# Substitutions in a helical minibinder directed at Cas1

The starting design is a 76-residue minibinder whose two helices lie against the type II CRISPR-associated endonuclease Cas1 from Bacteroidota.

Target sequence: MPSEFLGIQFKYINKWVDEVKSGDAENHESRAAVYYWKHIFGLDGFTRYAQGEPPNNLLNYGYAILRAITARALIGSGMLPTVGIFHRNKYNAFCLADDIMEPYRIYVDVLVNEIIQSGDSYHDLDTELKTQLLQLPVMDVNIDGKKSPLMVAMSRTTNSLHECFMGISRKLLYPIFE

Starting design: MSERDRELEAILRAPYREFQELLDREFRKLLRQLAEADNEEEAEAYYRRFAEEMLAEQEAYQLFFERQRRIYSQSQ

The predicted pose of the binder on its target:
């Protein structure tokens, strides 16, 4: 049961992304990635990779912030003082953070898109751009029918994951993007 | 919830609160470090140090919790 929740991280992305598979799906992956990034940014020819041209620099920084938020939440959830639970925290923030943060990546992408569409220069990741990206923890998201800061929502996600690992719940909470 | 469970939770409350305060301070420090980082390698190093140190603190708390739970479950 709990291991199935790690596999749902991709359900937040529409089904055209689900057609991307290892090896044999490289053409599908390229088309899906190109469509996604064009739809999000409106930039023809943009490709996502860590050492690519801007706005890859903005995405890298935004995802680093998100990863930090996720690791904080995972670590904090492992400290819940639930007396009925014999098990130690069975998950490792290093191993899980990238998986747990996947449904949240869209919020980084949207924030980066707002920077791109503002008309401001983004070729150099300067202090002003970093400050804008550091709004991510307090960005409002809709989780469980309520608006919450992303940092709070992430803690609700990781608390729900912890409850699933402990067998207390079957429901993993993620925000709904709208 | 049994009386022993309530006693165990009371013993654990202050260490839990102390860790959450530490985690919050270290996370805010990490955010400042990420703002000051000159490149991705430096940012990754700050992230890794934060995660490693906080996971070590979490493990220490988990061992303390398990010891307290074992003591309480053995007491009648």

Binder residues L23, F27, Y47 and L55 rest on a helical stretch of the target running from A68 to I75, and binder D24 forms a salt bridge with target R72. Helix 2 also covers target F94, while the outer parts of both helices reach the target region from M79 to N89.

All structures and effects described here are computational predictions, and none has been confirmed by experiment. Each candidate is compared with its parent, the best design up to that point. Substitutions always refer to the binder.

## The ends of the contact surface

The first candidate combines D5E and L34V, and its predicted binding is much weaker. At the start of helix 1, E5 loses the contact D5 made with target V83. Near the other end, V34 packs and makes a backbone hydrogen bond with target Y61, which L34 only grazed, but binder L30 leaves target A68. A short, β-branched valine may suit this helical site poorly, although the two substitutions cannot be separated.

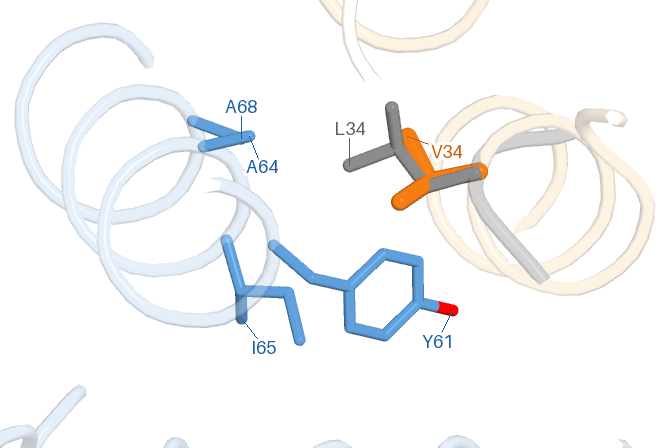
L34V beside target Y61, A64, I65 and A68, with the old side chain in gray, the new one in orange and target residues in blue. Each close-up shows one of several predicted models, with close polar atoms joined by dashes; the text counts only contacts that most of the models share.

Q62I, in helix 2, leaves predicted binding essentially unchanged. The glutamine packed against target R88 and N89 and hydrogen-bonded to the N89 backbone, whereas isoleucine merely brushes target L80. The salt bridge from binder E66 to target R88 also disappears, suggesting that these polar contacts contribute little.

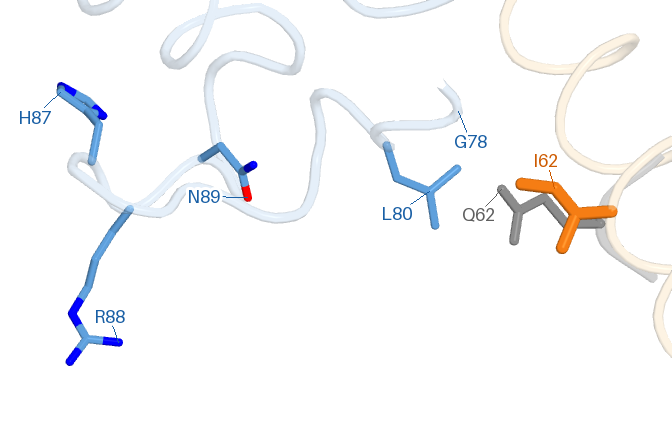
Q62I with target G78, L80, H87, R88 and N89.

## Helix 2

With F50Y and Y61F together, the design underperforms in silico. Position 50 gains a hydroxyl and still packs on target R72. Binder position 61 loses one, keeps target M79 and adds target F86. The new hydroxyl could be awkward to accommodate, but the contacts do not explain the decline.

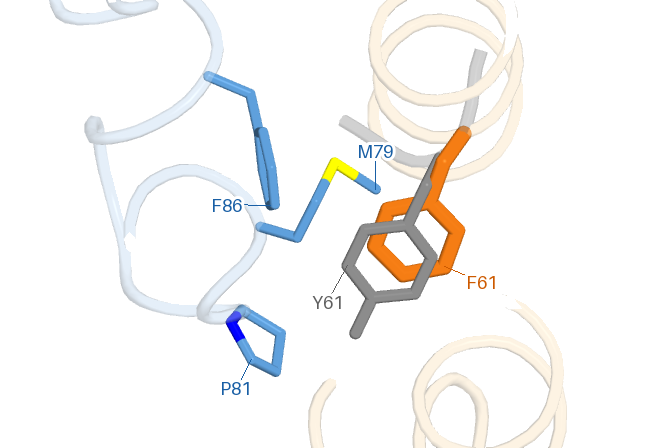
Binder Y61F with target M79, P81 and F86.

E53D makes no appreciable difference to predicted binding. Neither acid makes steady contact with the target, and the charge is conserved. Binder E66 again loses its salt bridge without evident cost.

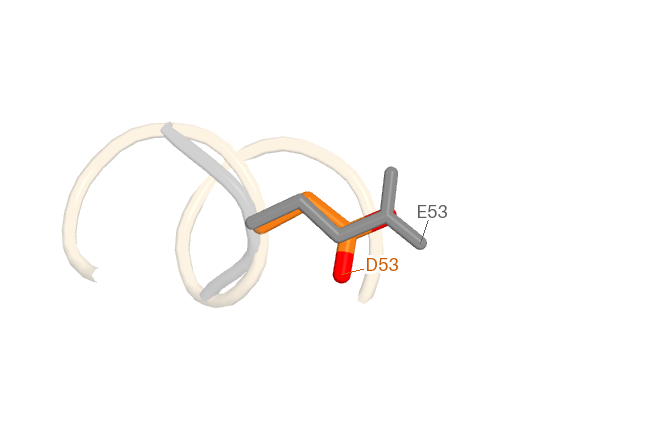
E53D, with no target residue close enough to be drawn.

## Along helix 1

The E9Q candidate performs on a par with the parent in silico. E9 packed against target V83, and the neutral amide has no stable partner, so this peripheral contact appears dispensable.

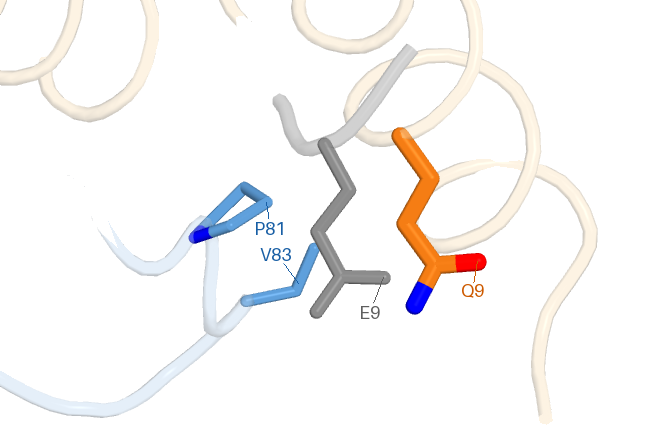
E9Q with target P81 and V83.

Pairing E9F with L23M makes predicted binding far weaker. F9 also lacks the contact with target V83, while M23 retains target R72 and adds I75. Binder Y16 slips off target L80 and P81. Since E9Q gave up V83 harmlessly, the cause may instead be an exposed aromatic ring or a flexible methionine at a central position.

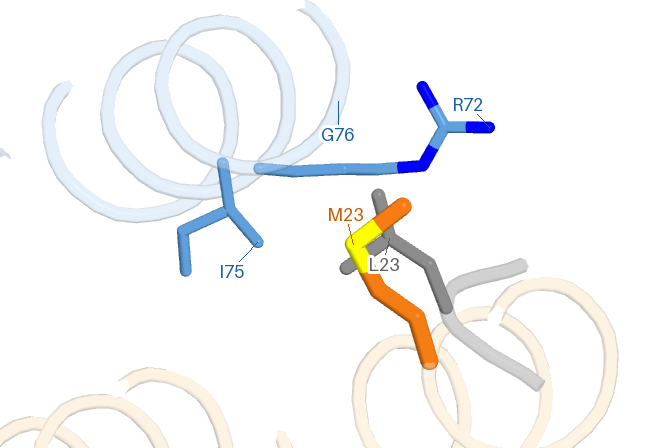
L23M with target R72, I75 and G76.

Y16E has little effect on predicted binding. The tyrosine lay across target M79, L80 and P81, and glutamate keeps none of these contacts. Binder L34 meanwhile settles on target Y61. Covering the target loop from position 16 therefore seems optional.

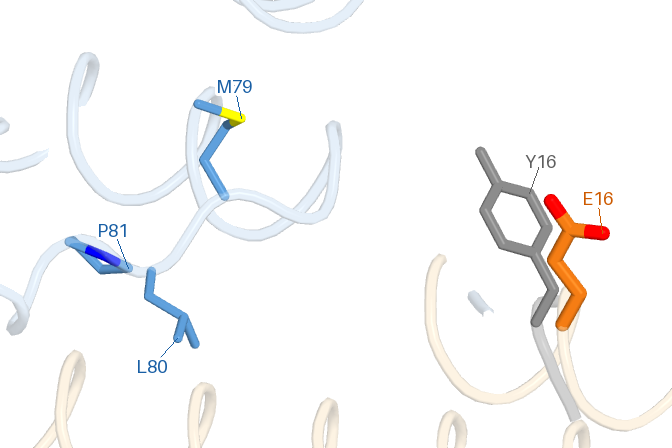
Y16E with target M79, L80 and P81.

For F27L, predicted binding stays about level. Leucine reaches the same target residues as phenylalanine, namely A68, I69, R72 and M151, so this largely hydrophobic site seems not to need a ring. Binder Q20 gains hydrogen bonds to target R72, and binder L31 gains target I65. The starting design remains the parent.

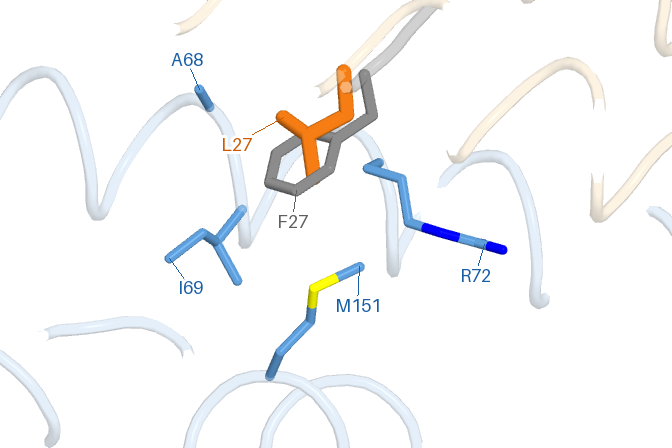
F27L with target A68, I69, R72 and M151.

## Around target R88 and F94

A candidate carrying Q20L and E66Q underperforms the parent in silico. In helix 1, Q20 lightly touched target G76 and M79, whereas L20 has no steady contact. In helix 2, Q66 loses the salt bridge to target R88. Several candidates shed that bridge harmlessly, which points tentatively to the loss of the amide at position 20.

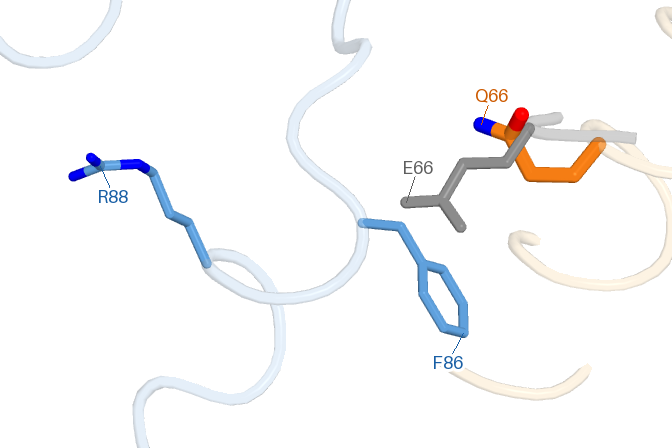
E66Q with target F86 and R88.

A51V gives stronger predicted binding, and this candidate becomes the parent. Both side chains pack on target F94 from helix 2, and valine's additional methyl groups plausibly fit the ring more snugly. That is an inference, since no new contact appears. Binder Y16 actually loses target L80 and P81, and binder F19 loses target I75.

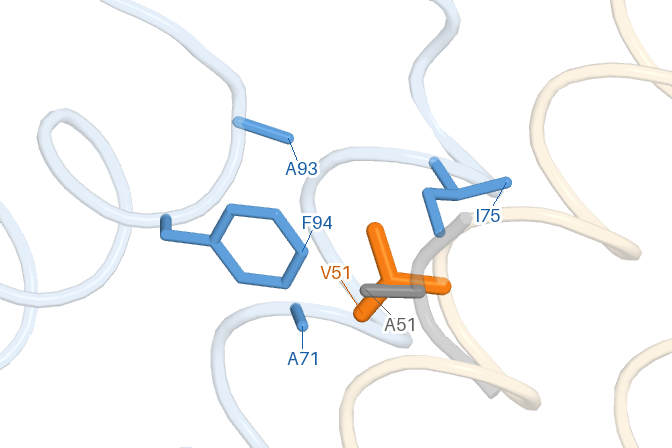
A51V with target A71, I75, A93 and F94.

## The target face from Y61 to F94

Adding F27L and L34M in helix 1 yields a candidate that outperforms the parent in silico, and both substitutions are carried forward with A51V. L27 preserves the contacts of F27, while M34 packs on target A64 and I65, where leucine had only a marginal hold. Binder Q20 hydrogen-bonds to target R72, and binder F19 regains target I75. F27L alone was neutral in the starting design, so the gain may reflect methionine's longer reach or the combination.

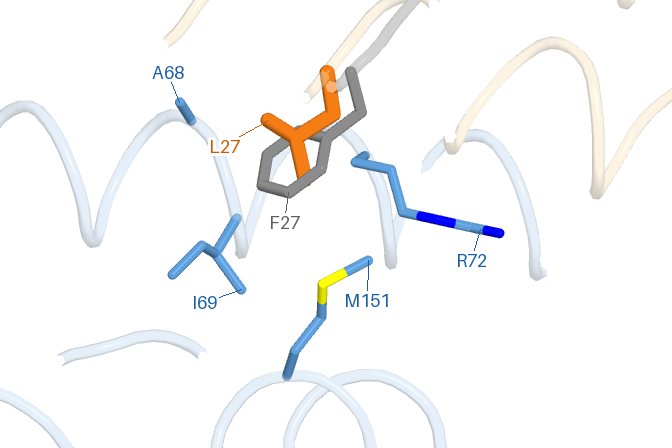
F27L with target A68, I69, R72 and M151.

Predicted binding is much the same after R48Q. The long arginine in helix 2 lay against target F94, which glutamine hardly reaches. With binder Y47 and V51 also on that ring, the arginine may be redundant.

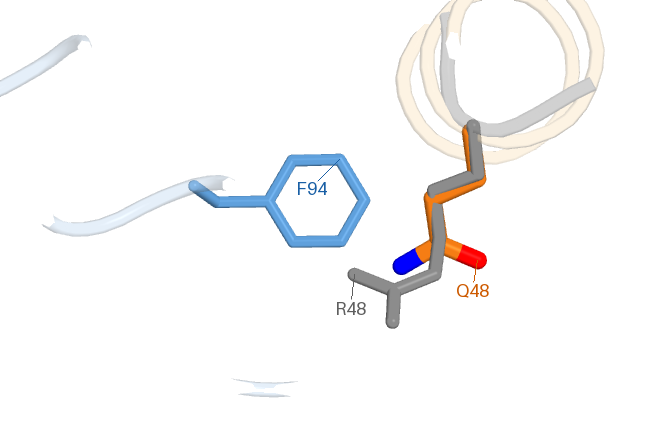
R48Q with target F94.

R28A with A35L underperforms severely in silico. In the parent, R28 of helix 1 has no steady target contact, and A35, near the end of that helix, makes a backbone hydrogen bond to target K130. The candidate cannot be placed on the target with confidence, so its contacts offer no explanation and neither substitution can be singled out.

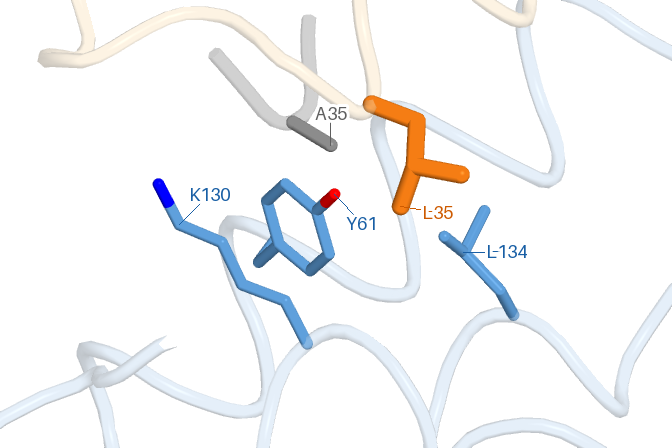
A35L with target Y61, K130 and L134, the variant being superimposed on the parent's pose.

## The margins of the interface

Q62I, now in the parent bearing V51, L27 and M34, again leaves predicted binding about where it was. Here Q62 has no stable contact to lose, and isoleucine only skims target G78.

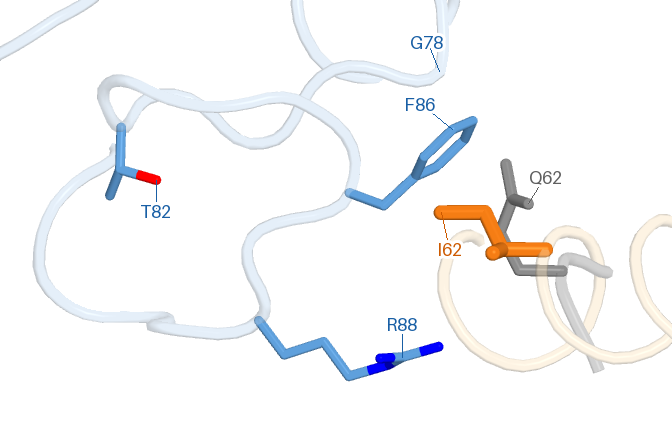
Q62I with target G78, T82, F86 and R88.

The combination of A35L and Y61F matches the parent in silico. L35 keeps the backbone hydrogen bond to target K130, adds one to target Y61, and packs on target T127, K130 and L134. Binder F61 picks up target M79. These gains may be offset as binder L27 and L31 lose target I69 and I65, respectively. Both substitutions can thus be tolerated, which casts suspicion, without proof, on their earlier partners R28A and F50Y.

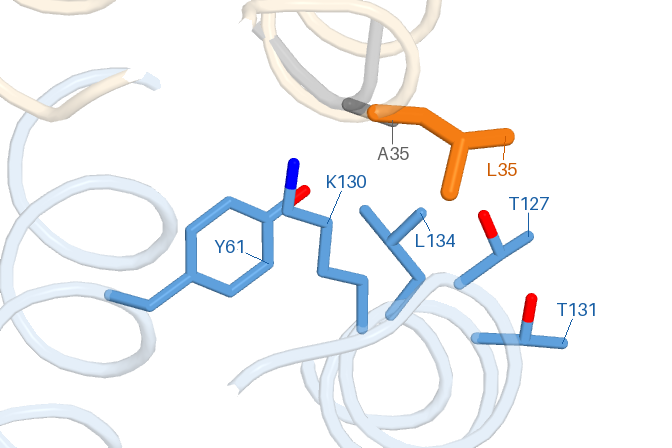
A35L with target Y61, T127, K130, T131 and L134.

E57A and Q62I, both in helix 2, produce no clear change in predicted binding. Neither original residue held the target steadily. A57 now grazes target M79, and I62 packs on target M79, F86 and R88. Nearer the centre, binder F19, R48 and F50 lose target I75, F94 and R72, respectively, so contacts seem to be redistributed without net benefit.

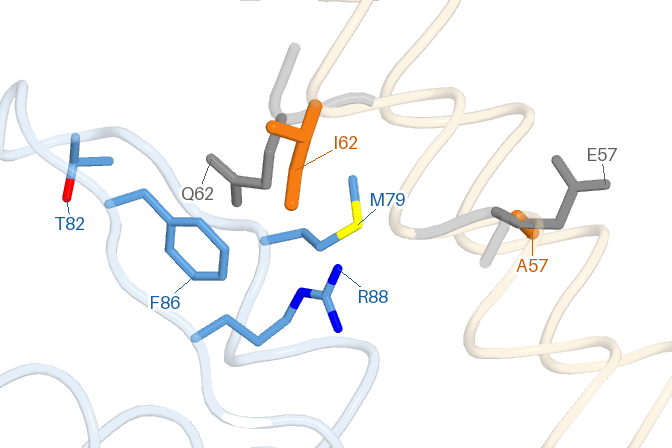
Q62I and E57A with target M79, T82, F86 and R88.

## Helix 1 and the central surface

I11R is neutral in silico. Neither side chain engages the target from this early position in helix 1, which probably explains why a positive charge is tolerated.

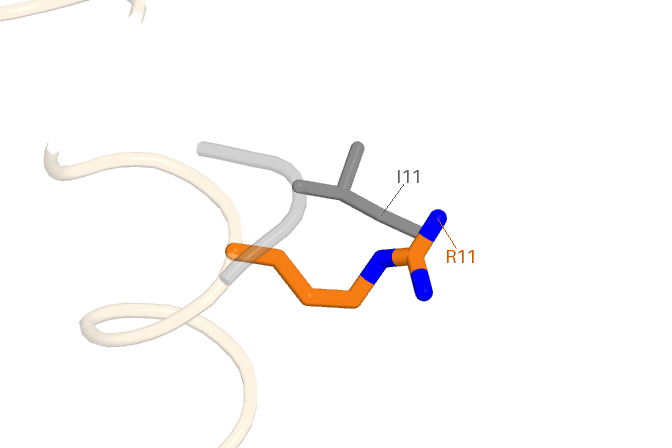
I11R, with no target residue near enough to be drawn.

With L23Y and L55F, predicted binding is substantially weaker. Both leucines packed on target I75, one from each helix. Y23 keeps target R72 and I75 and adds A71, but F55 loses I75 and scarcely meets target K90. The binder shifts, Q20 loses its hydrogen bonds to target R72, and L27 leaves target I69. One or both rings are probably too bulky for this central region.

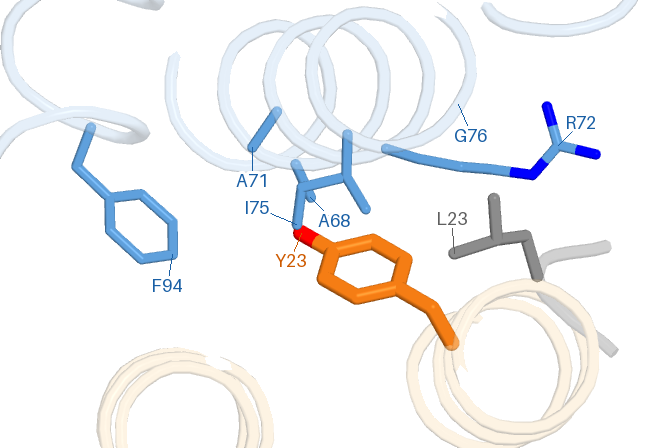
L23Y with target A68, A71, R72, I75, G76 and F94.

## What the Cas1 surface favors

The best design carries F27L, L34M and A51V, and it outperforms the starting design in silico with a confidently modelled interface.

Final design: MSERDRELEAILRAPYREFQELLDRELRKLLRQMAEADNEEEAEAYYRRFVEEMLAEQEAYQLFFERQRRIYSQSQ

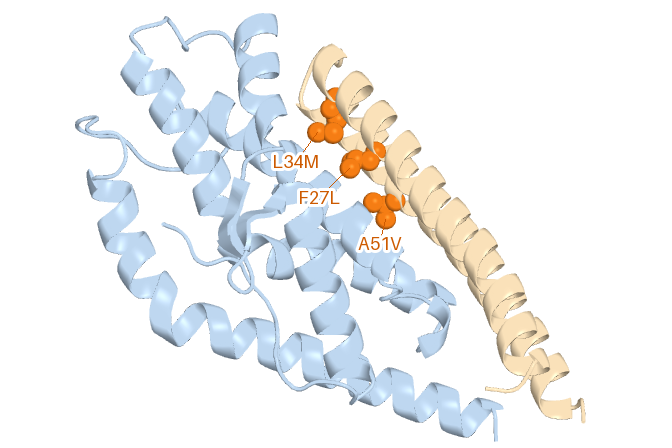
The final complex, with the target in pale blue, the binder in pale orange and side chains that differ from the start as orange spheres.

The predictions favor a hydrophobic core of well-fitted side chains. On the binder, this means leucines at 23 and 55 against target I75, leucine or phenylalanine at 27 over target A68, I69 and M151, and valine at 51 on target F94. Methionine at 34, against target A64 and I65, is favored in combination with L27. Binder L31, Y47 and M54 complete this surface but were never varied.

Polar groups flank the core in the model. Binder Q20 and D24 engage target R72, binder E40 hydrogen-bonds to target N60, and binder Q58 to the backbone of target I75. Contacts with the target region from M79 to N89 appear to matter little, and binder positions 11, 16, 48, 53 and 62 tolerate the changes tried.

The predictions chiefly argue against aromatic bulk at 23 and 55 together. They also counsel caution with valine at 34, methionine at 23, leucine at 20, tyrosine at 50 and alanine at 28, although each was tested only alongside a second substitution.